Biochemist: The target is a GIY-YIG nuclease family protein from Actinomycetaceae, possibly a single domain of it: MTYSDSTSLGQMNLKYLRFNVSQLKSISALIPERRRGIYILQFFNGEFYVGQAQNVVTRFAQHRHSHTNHHEAWDDIEKLWFMPVPQDLDLTRIENSEIRRFRESGKPLRNRALN

The starting binder is a nanobody: QVQLQESGGGLVQAGGSLRLSCAASGSISNVISMGWYRQAPGKQRELVAAIVNDDLRNYANSVKGRFTISRDNAANTVYLQMNSLKPEDTAVYYCNVYRYTGRYNSADYWGQGTQVTVSS

Here is the predicted structure of the unmutated complex.
């Protein structure tokens, strides 16, 4: 049993858990603890979004309720990938490193290029 | 089920160097991060340095440029090279492993700690 799916993320999904659309409805039950970390949204059009959350369950609920019409449409999400991160580690640095890794691999990102 | 053995602590004068080692054994598959924390008397345990996702290094601001975390490619031992040591670095240093313990569960494992004392 694998904890990740390397065929979807290529060589970059070493430590991520995968959740398909049907599992997202039960995400609070599937991740009862250790909800802080890095998440990746995989969209049906082949794009990705890399984000961080203090609580991925709450963050997912916010995305679902936001009614955002700004290219973050939750209806387009094929999979959620999540890597839990210990409480004291700097999520912003890890997130930025993951964004760079995705860009260097040539994967299309919805994240803005800020640096 | 994960045993962590720290070594390399001791007494050193300010400006000196020490190298800490942590040998991990037991159920060490599916490791998310390995690293070092420290705790001084009367203070909370704080991150010093960690390697995440095999190659992403994360350092506390207070140690950047002075401390370097590394690990053996066999993934059983992590090191902390501590240079330019200051009295405020005095603490017990703990090795930490964070790993998946099941499909959706993860846990921290800790060593017993090694004392580092930096005299002025």
């Amino acid at each position: 049993m694998t904890y990740s799916d390397s065929t979807s993320l290529g060589q970059m999904n070493l430590k991520y858990l995968r959740f398909n659309v049907s599992q997202l409805k039960s995400i609070s039950a599937l991740i009862p603890e250790r909800r802080r970390g890095i998440y990746i949204l995989q969209f049906f059009n082949g794009e990705f979004y890399v984000g961080q959350a203090q609580n991925v369950v709450t963050r997912f609920a916010q995305h679902r309720h936001s009614h955002t019409n700004h290219h973050e449409a939750w209806d387009d999400i094929e999979k959620l990938w999540f890597m839990p991160v210990p409480q004291d580690l700097d999520l912003t640095r890890i997130e930025n490193s993951e964004i760079r890794r995705f860009r260097e691999s040539g994967k299309p990102l919805r994240n803005r290029a800020l640096n | 089920q994960v045993q962590l053995q720290e070594s390399g602590g001791g007494l050193v004068q300010a400006g000196g160097s020490l190298r800490l080692s942590c040998a991990a054994s037991g159920s060490i598959s599916n490791v998310i991060s390995m690293g070092w924390y420290r705790q001084a008397p009367g203070k909370q345990r704080e991150l010093v340095a960690a390697i995440v996702n095999d190659d992403l290094r994360n350092y506390a601001n207070s140690v950047k440029g002075r401390f370097t975390i590394s690990r053996d490619n066999a993934a059983n031992t992590v090191y902390l090279q501590m240079n330019s040591l200051k009295p405020e670095d005095t603490a017990v240093y703990y090795c930490n492993v964070y790993r998946y313990t099941g499909r959706y569960n993860s846990a921290d494992y800790w060593g017993q700690g090694t004392q580092v004392t930096v005299s002025s």

With each chain numbered sequentially, rather than by an antibody scheme, where is the site?

Structural biologist: It spans target strand residues L17, F19, M83 and P84, loop residues including K15, R34 and L89, and helical residues such as L30 and I94. All structures and binding effects here come from evaluating computer-modelled interfaces, not from measurement.

Biochemist: The first round is I32P, in CDR1, where isoleucine rests on target M83 and P84. How does its affinity compare with the start?

Structural biologist: It is predicted to fall far short, with no reliable binding arrangement. Proline may distort the loop.

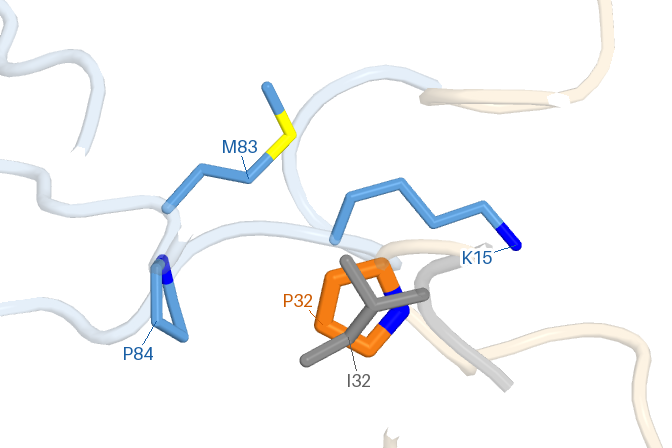
I32P is shown near target K15, M83 and P84, with the old side chain gray, the new one orange and target residues blue. Dashes in these pictures mark polar contacts in a single prediction; some don't hold up in repeat predictions, and the text doesn't count them.

Biochemist: In CDR2, D54 forms a salt bridge with target K15. In CDR3, Y104 contacts target F19 and L30 and hydrogen-bonds to Q23. Rate D54A+Y104F: helps, hurts or neutral?

Structural biologist: Neutral, by prediction, so the start stays. F104 keeps the packing, while the salt bridge and the Q23 bond disappear. Both may be dispensable, or offset by a new bond from binder N53 to the target's K15 backbone.

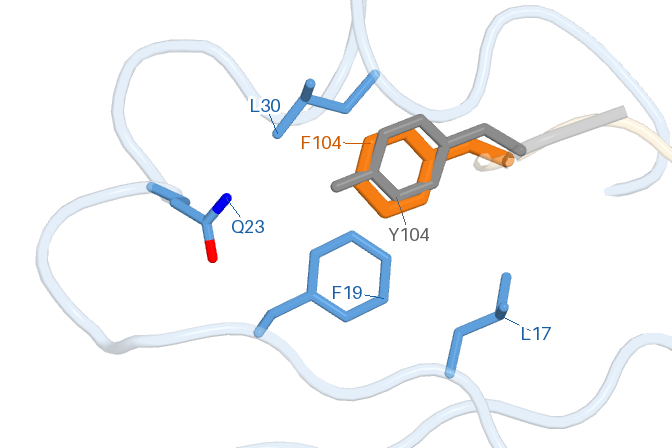
Y104F is shown with target L17, F19, Q23 and L30.

Biochemist: Y98 in CDR3 lies against target P84, V85 and P86. Can I order Y98K without losing binding?

Structural biologist: No, predicted binding drops sharply, and no convincing complex emerges. A charged lysine probably suits this nonpolar stretch poorly.

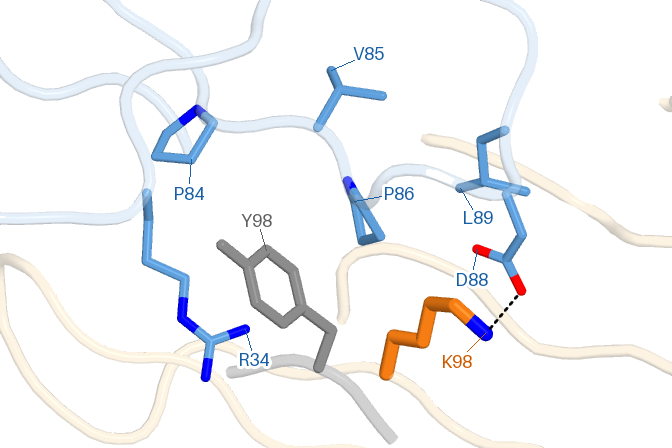
Y98K is shown with target R34, P84, V85 and P86.

Biochemist: How does Y98I+D108T compare? It replaces that same tyrosine and the CDR3 aspartate that pairs with target R34.

Structural biologist: Its computed affinity is far below the start's, and its placement is uncertain. Losing the ring, the salt bridge or both could be responsible.

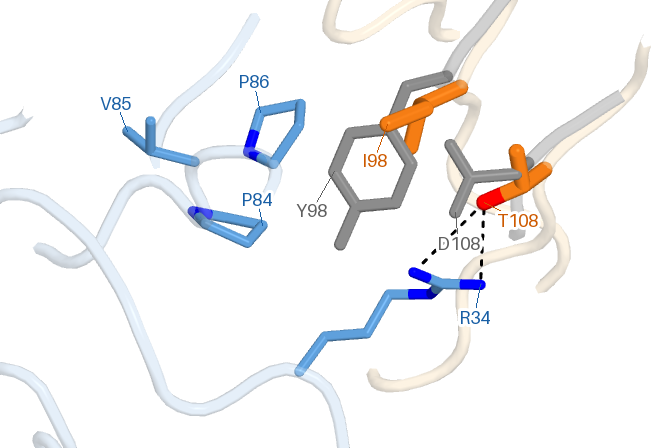
Y98I+D108T is shown with target R34, P84, V85 and P86.

Biochemist: Rate D55N+Y59F+Y98R. In CDR2, D55 pairs with target R101 and the Y59 backbone bonds to target R93, while Y98 covers the target's proline stretch.

Structural biologist: It hurts badly in the prediction, leaving no dependable pose. Replacing Y98 is a plausible cause, given Y98K, but the other changes may contribute.

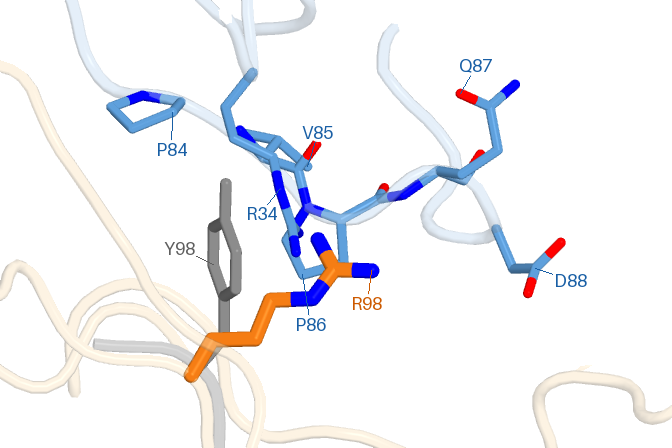
Y98R is overlaid on the earlier design's pose, near target R34, P84, V85 and P86.

Biochemist: Is V31I+S33I+D55S safe to order? In CDR1, the V31 backbone bonds to target K15, and S33 grazes target P86 and L89. D55 has its bridge to target R101.

Structural biologist: No, expect a large loss of binding. The nanobody cannot be placed with confidence, so contacts don't identify the cause.

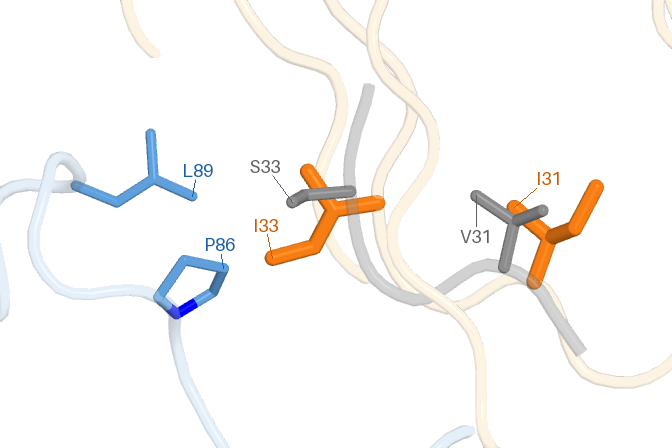
V31I+S33I is shown with target P86 and L89.

Biochemist: How does D54E+L56K+Y98E measure up? D54 pairs with target K15, L56 in CDR2 leans on target S97, and Y98 covers target P84 through P86.

Structural biologist: It is predicted to trail the start by a wide margin, without a settled pose. Charge in place of the Y98 ring may again be costly, though this round doesn't isolate it.

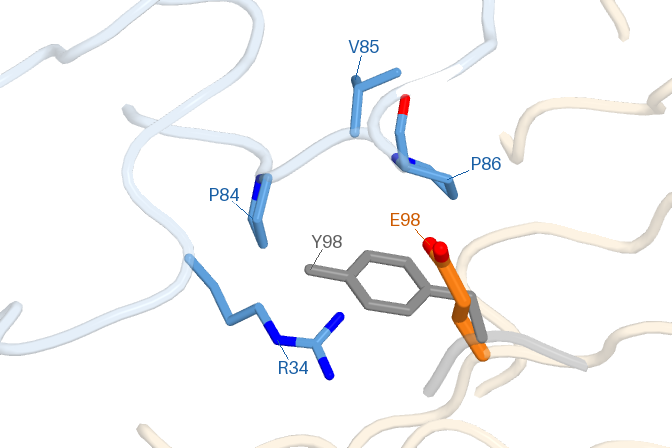
Y98E is superimposed on the earlier design's pose, beside target R34, P84, V85 and P86.

Biochemist: In CDR3, T101 has no consistent target contact, and S106 brushes target R34 and P84. Does T101V+S106V help, hurt or do neither?

Structural biologist: It helps predicted binding and becomes the best design so far. V106 now packs against target R34 and P84, and binder Y104 gains target L17. V101 still has no steady contact. Added nonpolar packing at 106 is a likely reason, but neither change is tried alone.

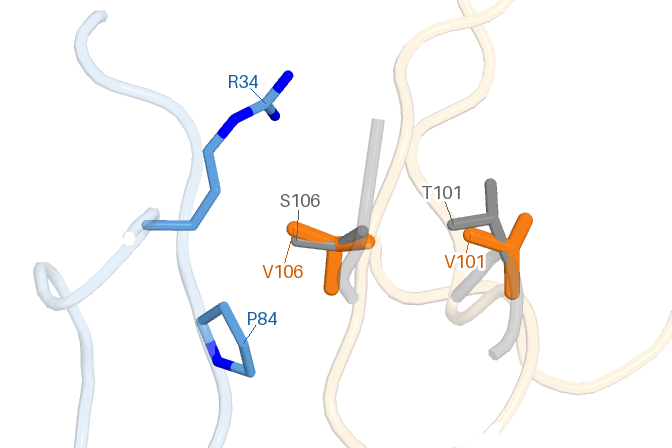
T101V+S106V is shown with target R34 and P84.

Biochemist: Can I add I32L+L56Y without losing binding? I32 contacts target M83 and P84, and L56 contacts target S97.

Structural biologist: No, binding is expected to drop. Y56 gains hydrogen bonds to target E98 and R101, while L32 trades target M83 for K15. The lost M83 packing may outweigh those bonds.

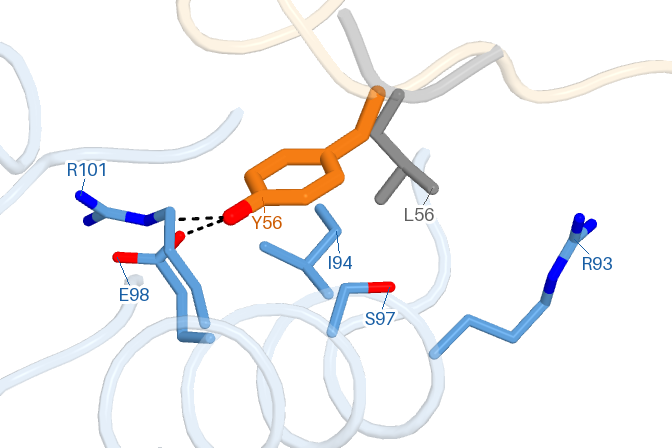
L56Y is shown with target I94, S97, E98 and R101.

Biochemist: How does I32F+Y104G+D108Y compare with the best design so far? I32 meets target M83 and P84, Y104 covers target L17, F19 and L30, and D108 pairs with target R34.

Structural biologist: It falls far short in modelled affinity. The pose shifts, and binder L47 and A50 lose target L89. F32 keeps target M83, G104 hardly reaches the surface, and Y108 exchanges the salt bridge for target P86. Stripping the ring from 104 probably contributes.

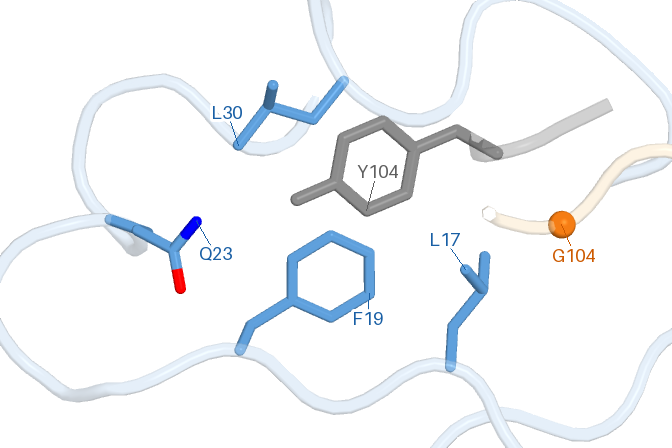
Y104G is shown with target L17, F19, Q23 and L30.

Biochemist: Rate N53Y+Y100N. In CDR2, N53 touches target M83 and hydrogen-bonds to E98. In CDR3, Y100 sits on target L17 and P84 and bonds to the K15 backbone.

Structural biologist: It hurts greatly, as computed, and yields no trustworthy complex. Crowding at 53 and lost aromatic packing at 100 are both plausible.

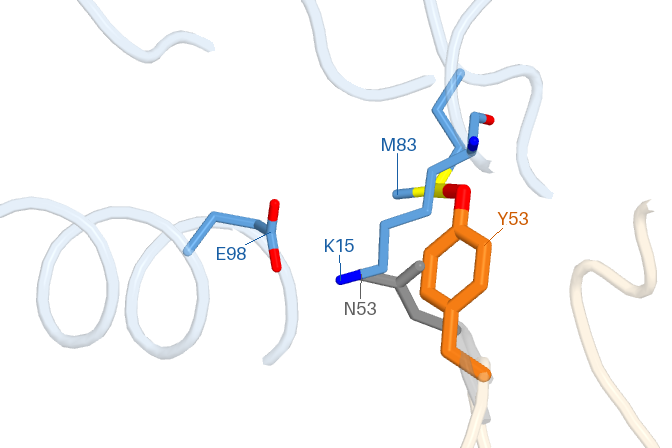
N53Y is shown with target K15, M83 and E98.

Biochemist: Could I safely order V52Y+N58M+Y104W? In CDR2, V52 contacts target I94, and N58 skims target L89, D90 and R93. Y104 lies on target L17, F19 and L30.

Structural biologist: No, predicted binding falls steeply, and the pose is unresolved. All the replacements are larger, so they may not fit.

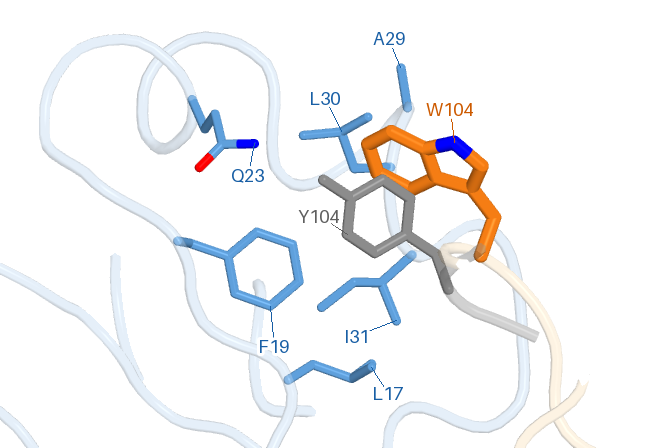
Y104W is laid onto the earlier design's pose, among target L17, F19, Q23 and L30.

Biochemist: How does N53G compare? It removes the side chain that meets target M83 and E98.

Structural biologist: It is predicted to outperform the best design so far, and is carried forward. G53 only brushes target N13 and L14, but binder V52 gains target L14 and binder D55 bonds to target N13. The bridge from D54 to target K15 goes. Glycine may let the loop settle more comfortably.

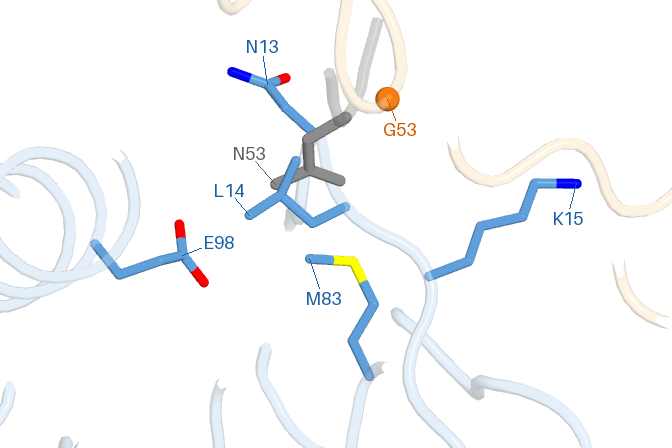
N53G is shown with target N13, L14, K15, M83 and E98.

Biochemist: Y100 now contacts target Y3, L17 and P84 and bonds to the K15 backbone. How do you rate Y100Q?

Structural biologist: It hurts predicted binding severely. Q100 retains only target L17, and binder D55 loses target N13. Tyrosine seems to supply a breadth and reach that glutamine lacks.

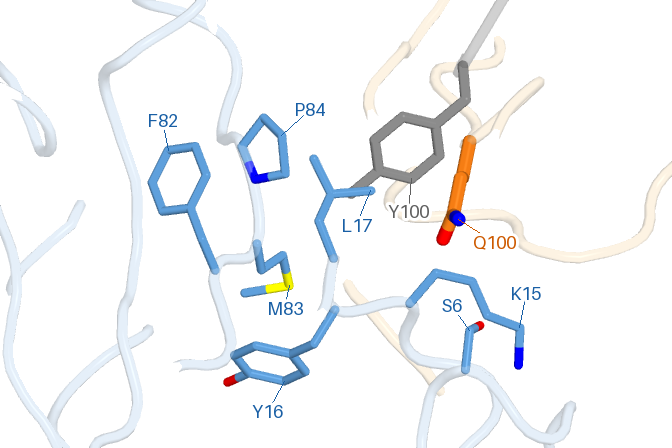
Y100Q is shown with target K15, L17, M83 and P84.

Biochemist: Can I order V52I+D54E+R103D without worry? V52 contacts target L14 and I94, D54 shares a backbone hydrogen bond with target N13, and R103 in CDR3 grazes target T2 and L17.

Structural biologist: Yes, binding is expected to improve, making this the best design so far. I52 packs against target L89 and I94, E54 rests on target N13, and D103 stays peripheral. Binder N58 also bonds to the target's D90 backbone. Isoleucine may fill the hydrophobic space better, though the credit cannot be divided.

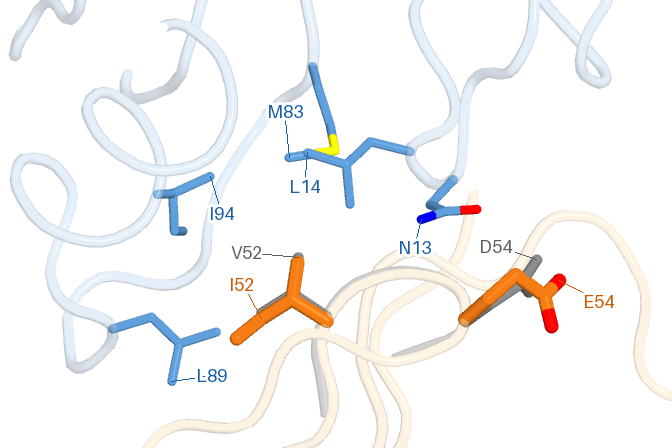
V52I+D54E is shown with target N13, L14, L89 and I94.

Biochemist: Where does I32F+G53Y+D103L stand against that? I32 contacts target M83, G53 lightly touches target N13 and L14, and D103 skims target L17.

Structural biologist: Far behind in predicted affinity, with no clear pose. Rings at 32 and 53 may crowd the interface, although neither is tried alone.

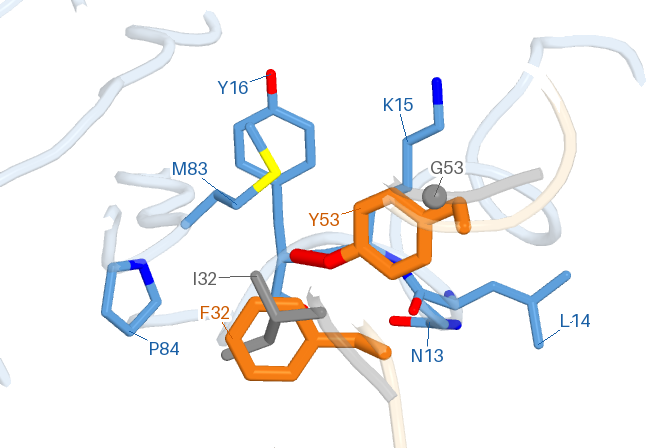
I32F+G53Y is shown with target N13, L14, M83 and P84.

Biochemist: Rate Y98M, which replaces the ring over target P84, V85 and P86 with a flexible nonpolar chain.

Structural biologist: It hurts heavily in the prediction. M98 touches the same residues, so its contacts don't explain the loss. A flat ring may fit prolines better, and binder K64 now approaches target R93, which could add repulsion.

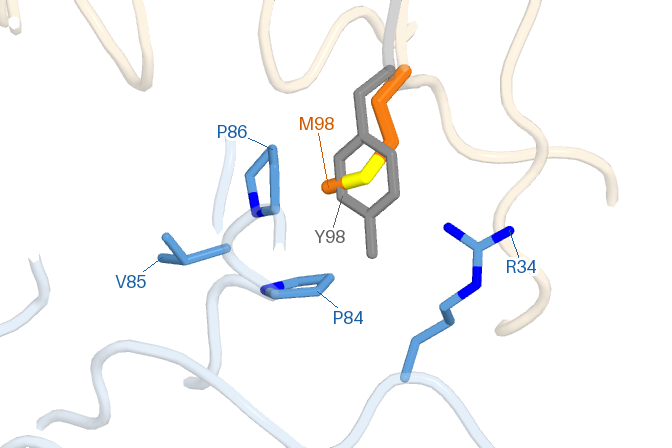
Y98M is shown with target R34, P84, V85 and P86.

Biochemist: D103 makes only glancing contact with target L17. Can I order D103S without losing binding?

Structural biologist: Yes, binding is expected to hold steady, though the change isn't kept. S103 just grazes target M1, T2 and L17, suggesting that a negative charge is unnecessary here.

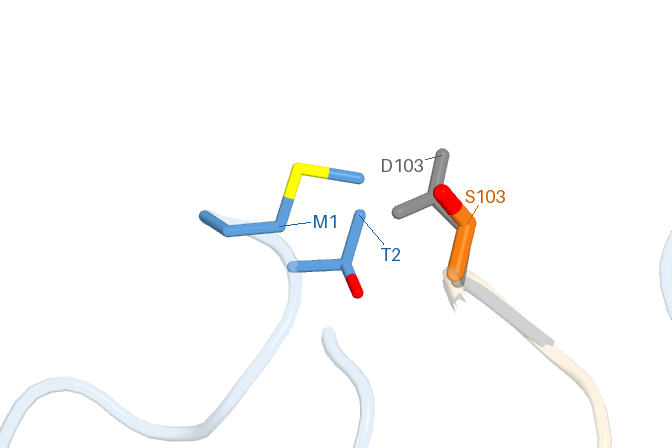
D103S is shown with target M1 and T2.

Biochemist: G53 sits lightly against target N13 and L14. How does G53D compare with the best design so far?

Structural biologist: It falls short in computed affinity, despite a new salt bridge to target K15. Glycine's small size or backbone freedom probably matters more.

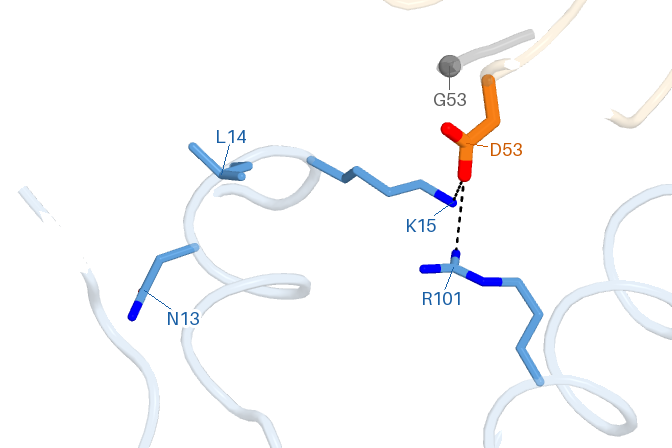
G53D is shown with target N13, L14, K15 and R101.

Biochemist: Which design is best overall?

Structural biologist: The one carrying V52I+N53G+D54E+T101V+R103D+S106V, predicted to bind far better than the start: QVQLQESGGGLVQAGGSLRLSCAASGSISNVISMGWYRQAPGKQRELVAAIIGEDLRNYANSVKGRFTISRDNAANTVYLQMNSLKPEDTAVYYCNVYRYVGDYNVADYWGQGTQVTVSS

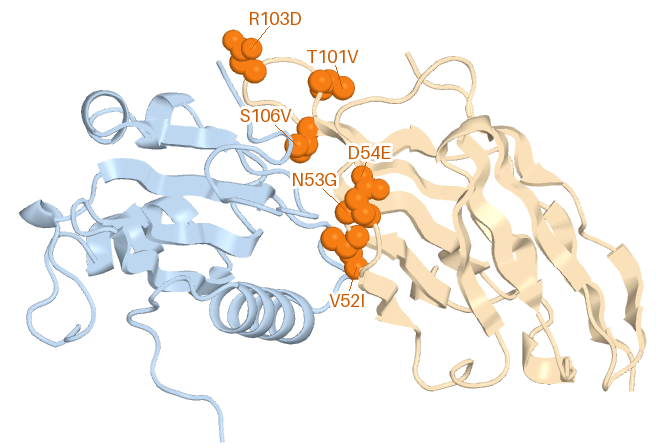
The final complex is shown with the target pale blue, the binder pale orange and side chains that differ from the start as orange spheres.

Biochemist: What does this target want from a binder?

Structural biologist: The predictions favor an aromatic CDR3, with Y98 over target P84 through P86 and Y100 against target L17, P84 and the K15 backbone. Single changes support both tyrosines. At binder 104, tyrosine or phenylalanine appears to suit target F19 and L30.

Around those rings, they favor branched nonpolar side chains: I32 on target M83, I52 on target L89 and I94, and V106 on target R34 and P84. That evidence comes mostly from combined changes, as does the case for keeping D108 paired with target R34. Framework Y37 and L47 contact target D88 but are never varied. Binder 53 does best as glycine, while 103 accepts aspartate or serine.

The predictions argue against replacing Y98 or Y100, putting proline at 32 and, less certainly, adding rings at 32, 52 or 53. On this surface they seem to reward close fit more than an extra hydrogen bond or salt bridge.